# Side-chain substitutions in a minibinder against isopentenyl-diphosphate Delta-isomerase

How does a small helical protein hold on to a surface made largely of loops? Such a site mixes exposed backbone, charged groups and nonpolar side chains, and a binder has to compensate for the water it strips from the polar ones. Here the target is isopentenyl-diphosphate Delta-isomerase from Pseudomonadota, and the design is a 66-residue minibinder.

Target sequence: MNAHPIIIPAIAEDGSLYPVEKLKAHEDGLFHLAISIFVFDGEHLLIQKRAASKYHCGGLWANTCCSHPYWDEPSDSCARRRLNEELGFNVPLSRRRVVEYSADVGGGLHEHEKVTMYVGSADRATLEVKPNPLEVDEVRWVTPADLATEIAEHPERFTPWFRIYAERYPDLHV

Starting binder: QSFEAPILNQLSPAALRRLKRILRRLRESLEENGSFSEEAVEELFEWAARNGFSADQADVALDRMI

A model of the two together, with the target as the first chain:
């Protein structure tokens, strides 16, 4: 029995895309496309605790949803698909920013990403969040002020990318 | 292509606890040995079949651990 490798779009020096296996891209630190989602109710951000079974950053808190498009999958389609797969809901999403991010994420893996960031709105009184237990252990809502305090006091509880995003982009809720 | 959240959330607590135990063993084997234990992979595929999931869905679940 073999895992089927997921193929994702990497970015060449001339800006063109080429297909690469997800694991190889992360082992070799290849520049590649990604998506990142932030769902808000007012100032409150929905955050997820990555399933403990995840090889890298398992059990750490991250923003609402991060993922990689499949080869030939538009980023908008990826964002809608992964939000539903990981957290069991859909809301309208808008592109907010495109950013570059890189970090060592442990386990011999490296992220170097061109990230399309999406923002969505929800009413947490009516939103039914159904975390996928394969991927997500827990969710909660947090304000930017409380998030900043938690990260300052316990940075080891948060993924490298979420610490970076929280520091660099504190205004995504506006 | 992986195990769908709505279906997972309808399973018994015992079935979900067994899934989490299998996944923990897979992660531990990868950490300790650099590869997934064949026994734990077999357990995942057997669990998937018993709970109405395909072999392809189990393959994607292994990839999602990484």
């Amino acid at each position: 029995m073999n895992a089927h490798p997921i193929i994702i779009p990497a970015i060449a020096e001339d800006g063109s895309l080429y297909p690469v296996e997800k694991l190889k891209a992360h082992e070799d630190g290849l520049f590649h496309l990604a998506i990142s989602i932030f769902v808000f109710d007012g100032e409150h951000l929905l955050i997820q605790k990555r399933a403990a079974s995840k090889y890298h950053c398992g059990g750490l808190w991250a923003n609402t949803c991060c993922s990689h498009p499949y080869w030939d999958e538009p980023s908008d389609s990826c964002a809608r698909r992964r939000l539903n797969e990981e957290l069991g809901f859909n809301v309208p999403l808008s592109r907010r920013r495109v950013v570059e991010y890189s970090a060592d994420v442990g386990g011999g893996l490296h992220e170097h990403e061109k990230v399309t960031m999406y923002v969505g709105s929800a009413d947490r009184a009516t939103l039914e969040v159904k975390p996928n237990p394969l991927e997500v252990d827990e969710v909660r809502w947090v304000t930017p002020a409380d998030l900043a305090t938690e990260i300052a006091e316990h940075p080891e509880r948060f993924t490298p990318w979420f610490r970076i995003y929280a520091e660099r982009y504190p205004d995504l809720h506006v | 292509q992986s195990f769908e959240a709505p279906i997972l959330n309808q399973l018994s607590p015992a079935a979900l606890r067994r899934l989490k135990r299998i996944l923990r063993r897979l992660r531990e084997s990868l950490e300790e040995n650099g590869s997934f234990s064949e026994e734990a992979v077999e357990e995942l595929f057997e669990w998937a079949a018993r709970n109405g999931f395909s072999a392809d869905q189990a393959d994607v679940a292994l990839d999602r651990m990484i």

All structures here are predicted, and every verdict on binding is computed from them rather than measured.

At the start, the binder's N-terminus and helix 1 meet target P131 to P133, helix 2 lies along target A52 to Y55, and helix 4 reaches a charged region that includes target K22, E85 and E135. Each step alters the parent sequence, meaning the best design so far, and is judged against it.

## Step 1: R24M

Binder R24, in helix 2, has no consistent contact with the target. Replacing it with methionine gives a far better predicted binder, which becomes the parent sequence. M24 rests against target A52 and S53. A flexible, uncharged side chain probably covers these small residues more readily than arginine, whose charged tip is costly to take out of water.

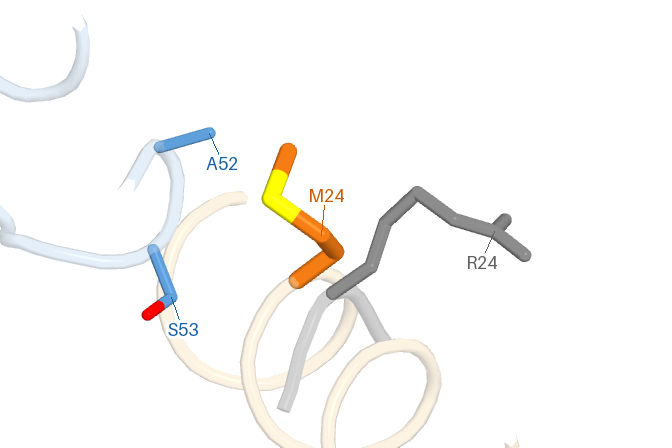
R24M beside target A52 and S53, with the old side chain in gray, the new one in orange and target residues in blue. These views use one predicted model apiece and draw its polar contacts as dashes; the text follows the consensus of the predictions, so the two can differ.

## Step 2: M65Y

In helix 4, binder M65 touches target S53 and shares a main-chain hydrogen bond with target Y55. The tyrosine variant is a far poorer predicted binder and is discarded. It cannot be placed reliably on the target. One possibility is that a broad, rigid ring does not fit where the backbones come together.

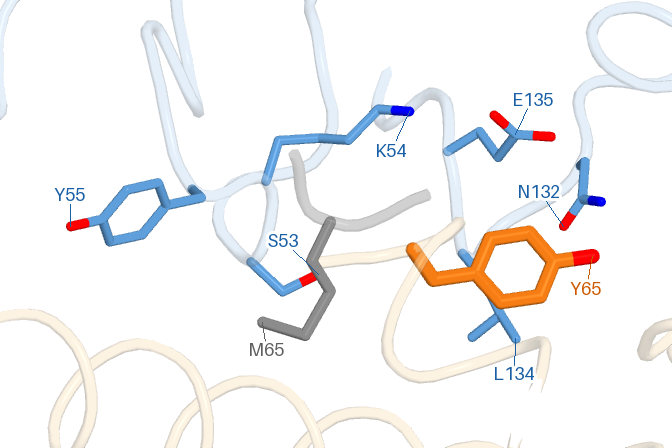
M65Y with target S53, K54, Y55, N132, L134 and E135.

## Step 3: F3P and D59R

Binder F3, in the N-terminal loop, hydrogen-bonds through its backbone to target N132. Binder D59, in helix 4, touches target N2 and bonds to the backbone of target A3. Together the substitutions make a far poorer predicted binder, so the parent sequence stands.

The backbone of binder P3 bonds to target Y70 instead, binder A5 leaves target N132, and binder R59 lies against target H4. Proline restricts the backbone and lacks an amide hydrogen, which may redirect the N-terminus, although neither substitution is tested alone.

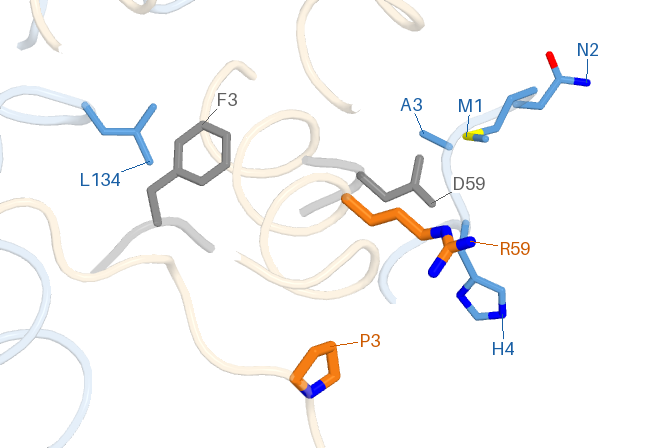
D59R and F3P with target M1, N2, A3, H4 and L134.

## Step 4: L8R

Arginine replaces binder L8, a helix 1 residue that leans on target P133. The result is a much poorer predicted binder and is not kept. No dependable binding arrangement emerges. A proline ring offers nonpolar surface and nothing to balance a charge, so leucine is plausibly the better match.

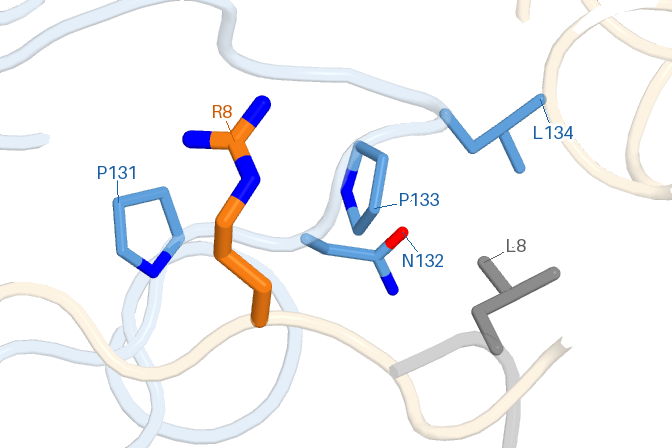
L8R laid onto the earlier design's pose, with target P131, N132, P133 and L134.

## Step 5: R64F and M65K

Binder R64, in helix 4, forms salt bridges with target E85 and E135 and a hydrogen bond with target Y70, despite the nearby positive charges of target R81 and R82. Its backbone bonds to target K54, while binder M65 meets target S53 and Y55.

Changing both yields a far poorer predicted binder, which is dropped. Its position on the target is uncertain. Phenylalanine cannot make salt bridges, and lysine adds a charge beside the paired backbones; either could be responsible.

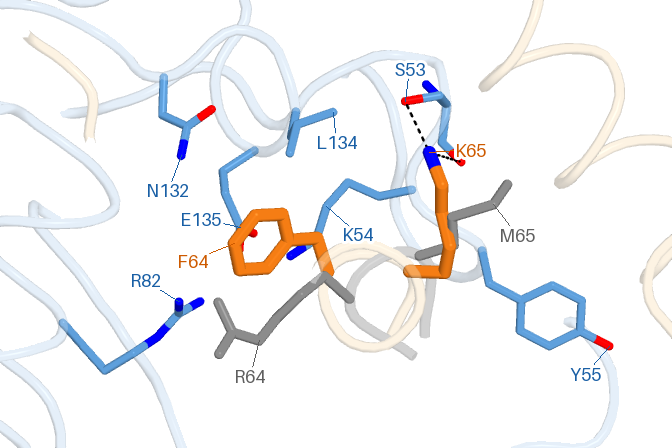
R64F and M65K with target S53 to Y55, R82, N132, L134 and E135.

## Step 6: E4L

Binder E4, in the N-terminal loop, only grazes target N132. With leucine there, the design is a poorer predicted binder, and E4 stays. Binder L4 brushes target E85, binder S2 gains a hydrogen bond to that same glutamate, and binder F3 reaches target L134. The added contacts do not explain the decline, though a largely exposed position may prefer a polar residue.

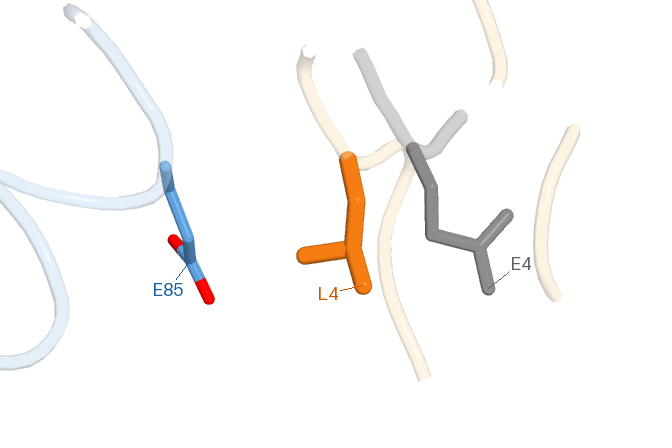
E4L with target E85.

## Step 7: F3S, D59H and M65Q

These substitutions affect binder F3 (bonded to target N132), D59 (at target N2 and A3) and M65 (at target S53 and Y55). A far poorer predicted binder results, leaving the parent sequence unchanged. There is no trustworthy model of the complex. Positions 3 and 65 both become more polar, but their effects cannot be separated from that of the histidine.

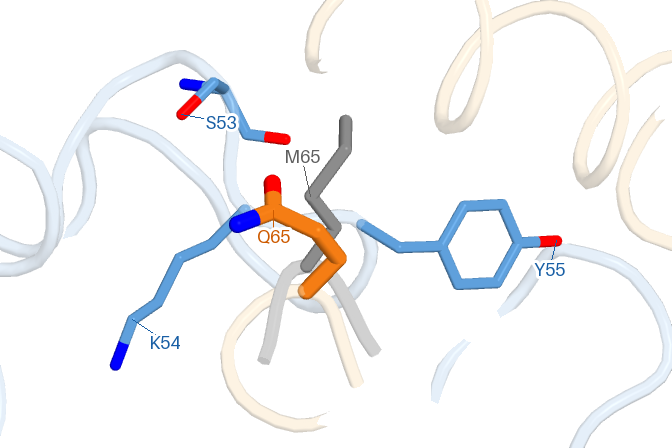
M65Q with target S53, K54 and Y55.

## Step 8: L23F

From helix 2, binder L23 touches both target S53 and target L134. Phenylalanine makes the design a poorer predicted binder and is rejected. F23 keeps only the L134 contact. Binder F3, L8 and L19 also gather on target L134, while binder A61, R64 and M65 lose their packing against target L134, E135 and S53, respectively. The larger ring seems to disturb the seating of helix 4.

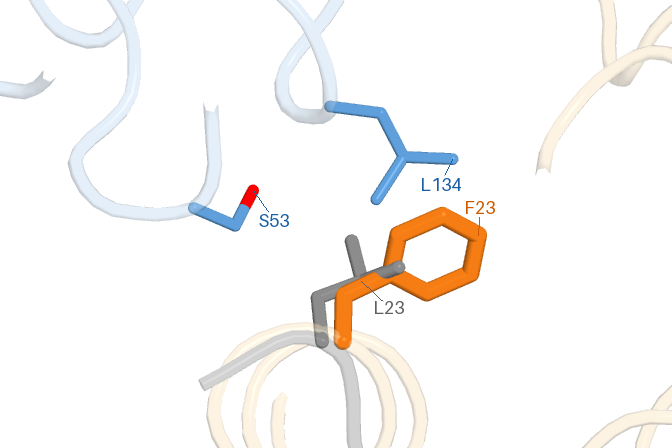
L23F with target S53 and L134.

## Step 9: L30G and E31A

Binder L30 and E31, both in helix 2, lie against target Y55. Shortening them produces a far poorer predicted binder, so both are retained. The variant has no well-defined placement. It probably leaves the tyrosine uncovered, and glycine may also loosen the helix, but the share of each substitution is unknown.

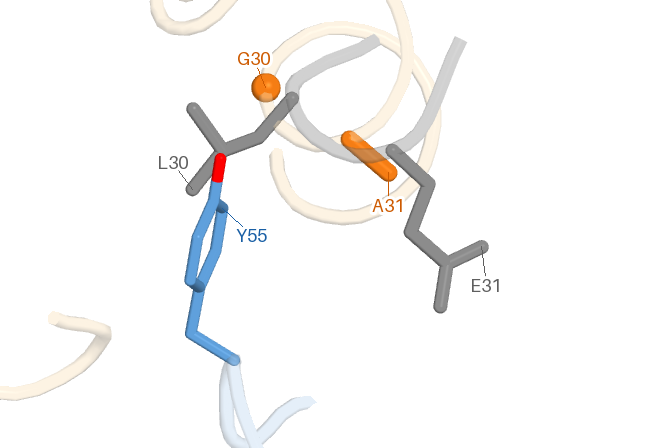
L30G and E31A with target Y55.

## Step 10: D63H

In helix 4, binder D63 touches target I6 and forms a salt bridge with target K22. The histidine version is a poorer predicted binder and is set aside. H63 spreads across target N2, H4, P5 and I6 and bonds to the backbone of target H4, but the salt bridge is gone. The charge pair appears to be worth more than the wider contact.

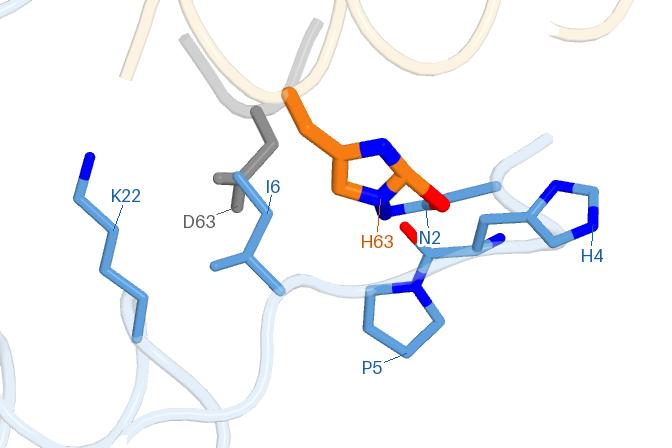
D63H with target N2, H4, P5, I6 and K22.

## Step 11: L23I, V60A and D63P

Binder L23 contacts target S53 and L134, binder V60 in helix 4 has no lasting partner on the target, and binder D63 meets target I6 and K22. Substituting all three gives a much poorer predicted binder, and none is carried forward. The complex cannot be modelled with confidence. Proline removes the charge at 63 and may distort helix 4, although the other substitutions could contribute.

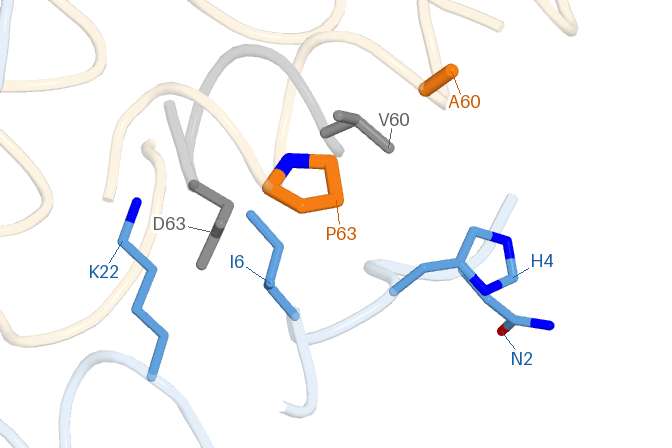
D63P and V60A with target N2, H4, I6 and K22.

## Step 12: A61I and R64I

Isoleucine replaces both binder A61, which touches target L134 from helix 4, and binder R64, the partner of target Y70, E85 and E135. This is a far poorer predicted binder than the parent sequence, which remains in place.

Both isoleucines reach target L134, and I64 also touches target E135, but the arginine's salt bridges and hydrogen bonds vanish. Binder L23 also loses target L134. As in step 5, the missing arginine is a plausible cause that is not isolated.

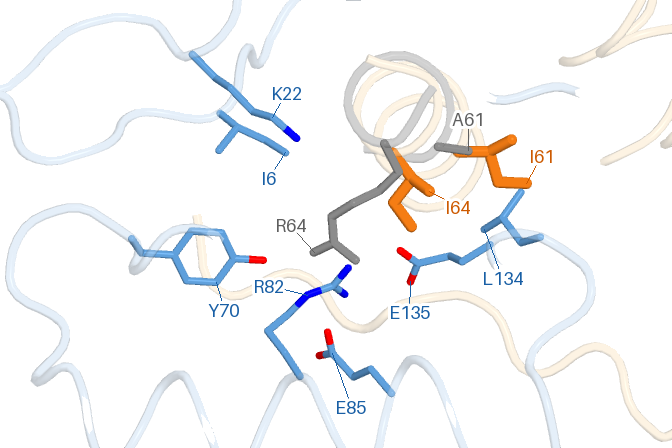
R64I and A61I with target I6, K22, Y70, R82, E85, L134 and E135.

## Step 13: F3M, D59R and M65V

In the parent sequence, binder F3 bonds to target N132, binder D59 meets target N2 and A3, and binder M65 meets target S53 and Y55. The new combination is a better predicted binder, and all three substitutions join R24M in the parent sequence.

Binder M3 and V65 preserve the backbone bonds to target N132 and Y55, and binder R59 lies along target A3 and H4. Binder N9 gains a bond to the backbone of target P131, while binder positions 23 and 65 no longer touch target S53. Keeping the backbone bonds may be what lets these side chains vary, but no single substitution earns the credit. D59R also appears in step 3, so its companions evidently matter.

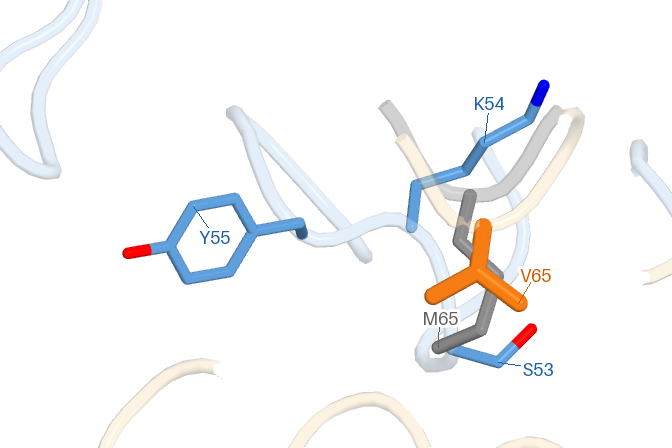
M65V with target S53, K54 and Y55.

## Step 14: E4F

Binder E4, still in glancing contact with target N132, now becomes phenylalanine. Out comes a poorer predicted binder, and glutamate is kept. F4 settles on target L134, but binder L23 loses that residue and binder M3 loses its bond to target N132. Taken with step 6, this suggests that a hydrophobic side chain here draws the N-terminal loop into less favorable arrangements.

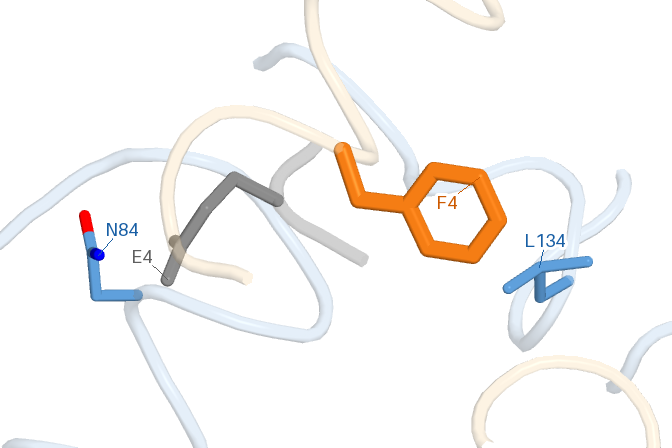
E4F with target N84 and L134.

## Step 15: L19V and R27K

Both positions lie in binder helix 2. L19 makes no persistent target contact, whereas R27 runs along target S53, K54 and Y55 and bonds to the backbone of target A52. The pair gives a better predicted binder, which becomes the parent sequence.

Binder K27 keeps those contacts and adds a hydrogen bond to the backbone of target K54. Binder V19 just reaches target L134, which binder A61 no longer touches. Lysine's compact ammonium group may fit the loop's carbonyls better than arginine's broad tip, though V19 could also contribute.

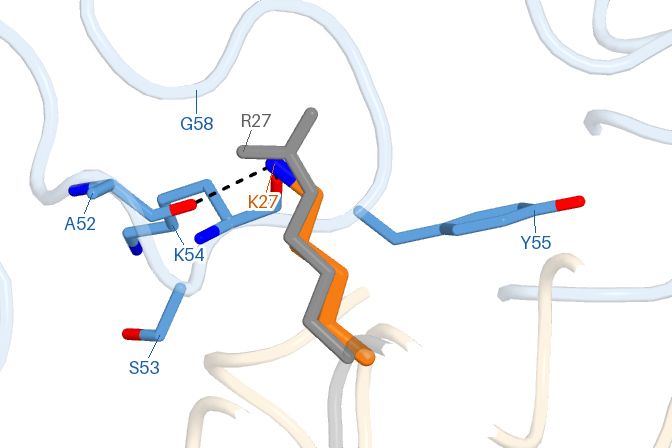
R27K with target A52, S53, K54, Y55 and G58.

## Step 16: L8R

Binder L8 now rests on both target P133 and L134, and arginine is tried in this updated background. The variant is a far poorer predicted binder and is not adopted. As in step 4, it finds no reliable placement. The same result in two backgrounds supports the inference that this nonpolar patch accommodates a charged side chain poorly.

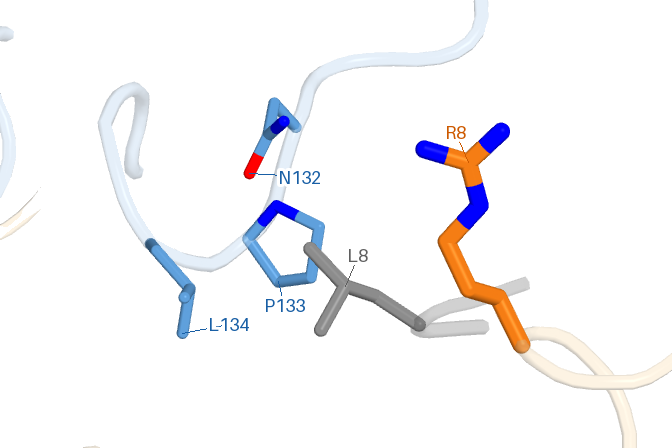
L8R laid onto the earlier design's pose, with target N132, P133 and L134.

## The resulting design

The best design comes from step 15 and carries F3M, L19V, R24M, R27K, D59R and M65V. It is a far better predicted binder than the start, and its interface is modelled with confidence.

Final sequence: QSMEAPILNQLSPAALRRVKRILMRLKESLEENGSFSEEAVEELFEWAARNGFSADQARVALDRVI

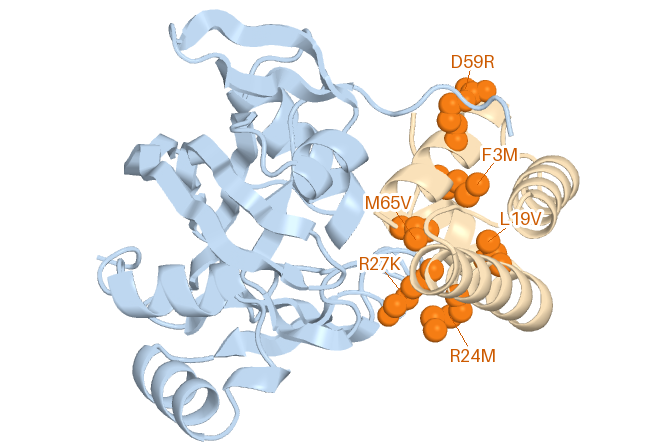
The whole final complex, with the target in pale blue, the binder in pale orange and side chains that differ from the start as orange spheres.

## What this target wants from a binder

The predictions favor moderately sized nonpolar side chains against the target's loops: binder L8 on target P133 and L134, binder L23 on target L134, and binder M24 on target A52 and S53. M24 is the only gain traced to a single substitution. Binder L30 and E31 cover target Y55, and trimming them together is disfavored.

The favored polar residues have specific partners. Binder D63 pairs with target K22, binder R64 with target E85 and E135, and binder K27 with the backbone of target A52 and K54. Binder positions 3 and 65 contribute backbone hydrogen bonds, and the predictions favor methionine and valine there in combination with R59.

They disfavor arginine at binder position 8, aromatic rings at 23 and 65, hydrophobic residues at 4, and designs that give up the charge at 63 or 64. Extra contact alone does not make a better predicted binder, especially when it displaces a salt bridge or a backbone hydrogen bond.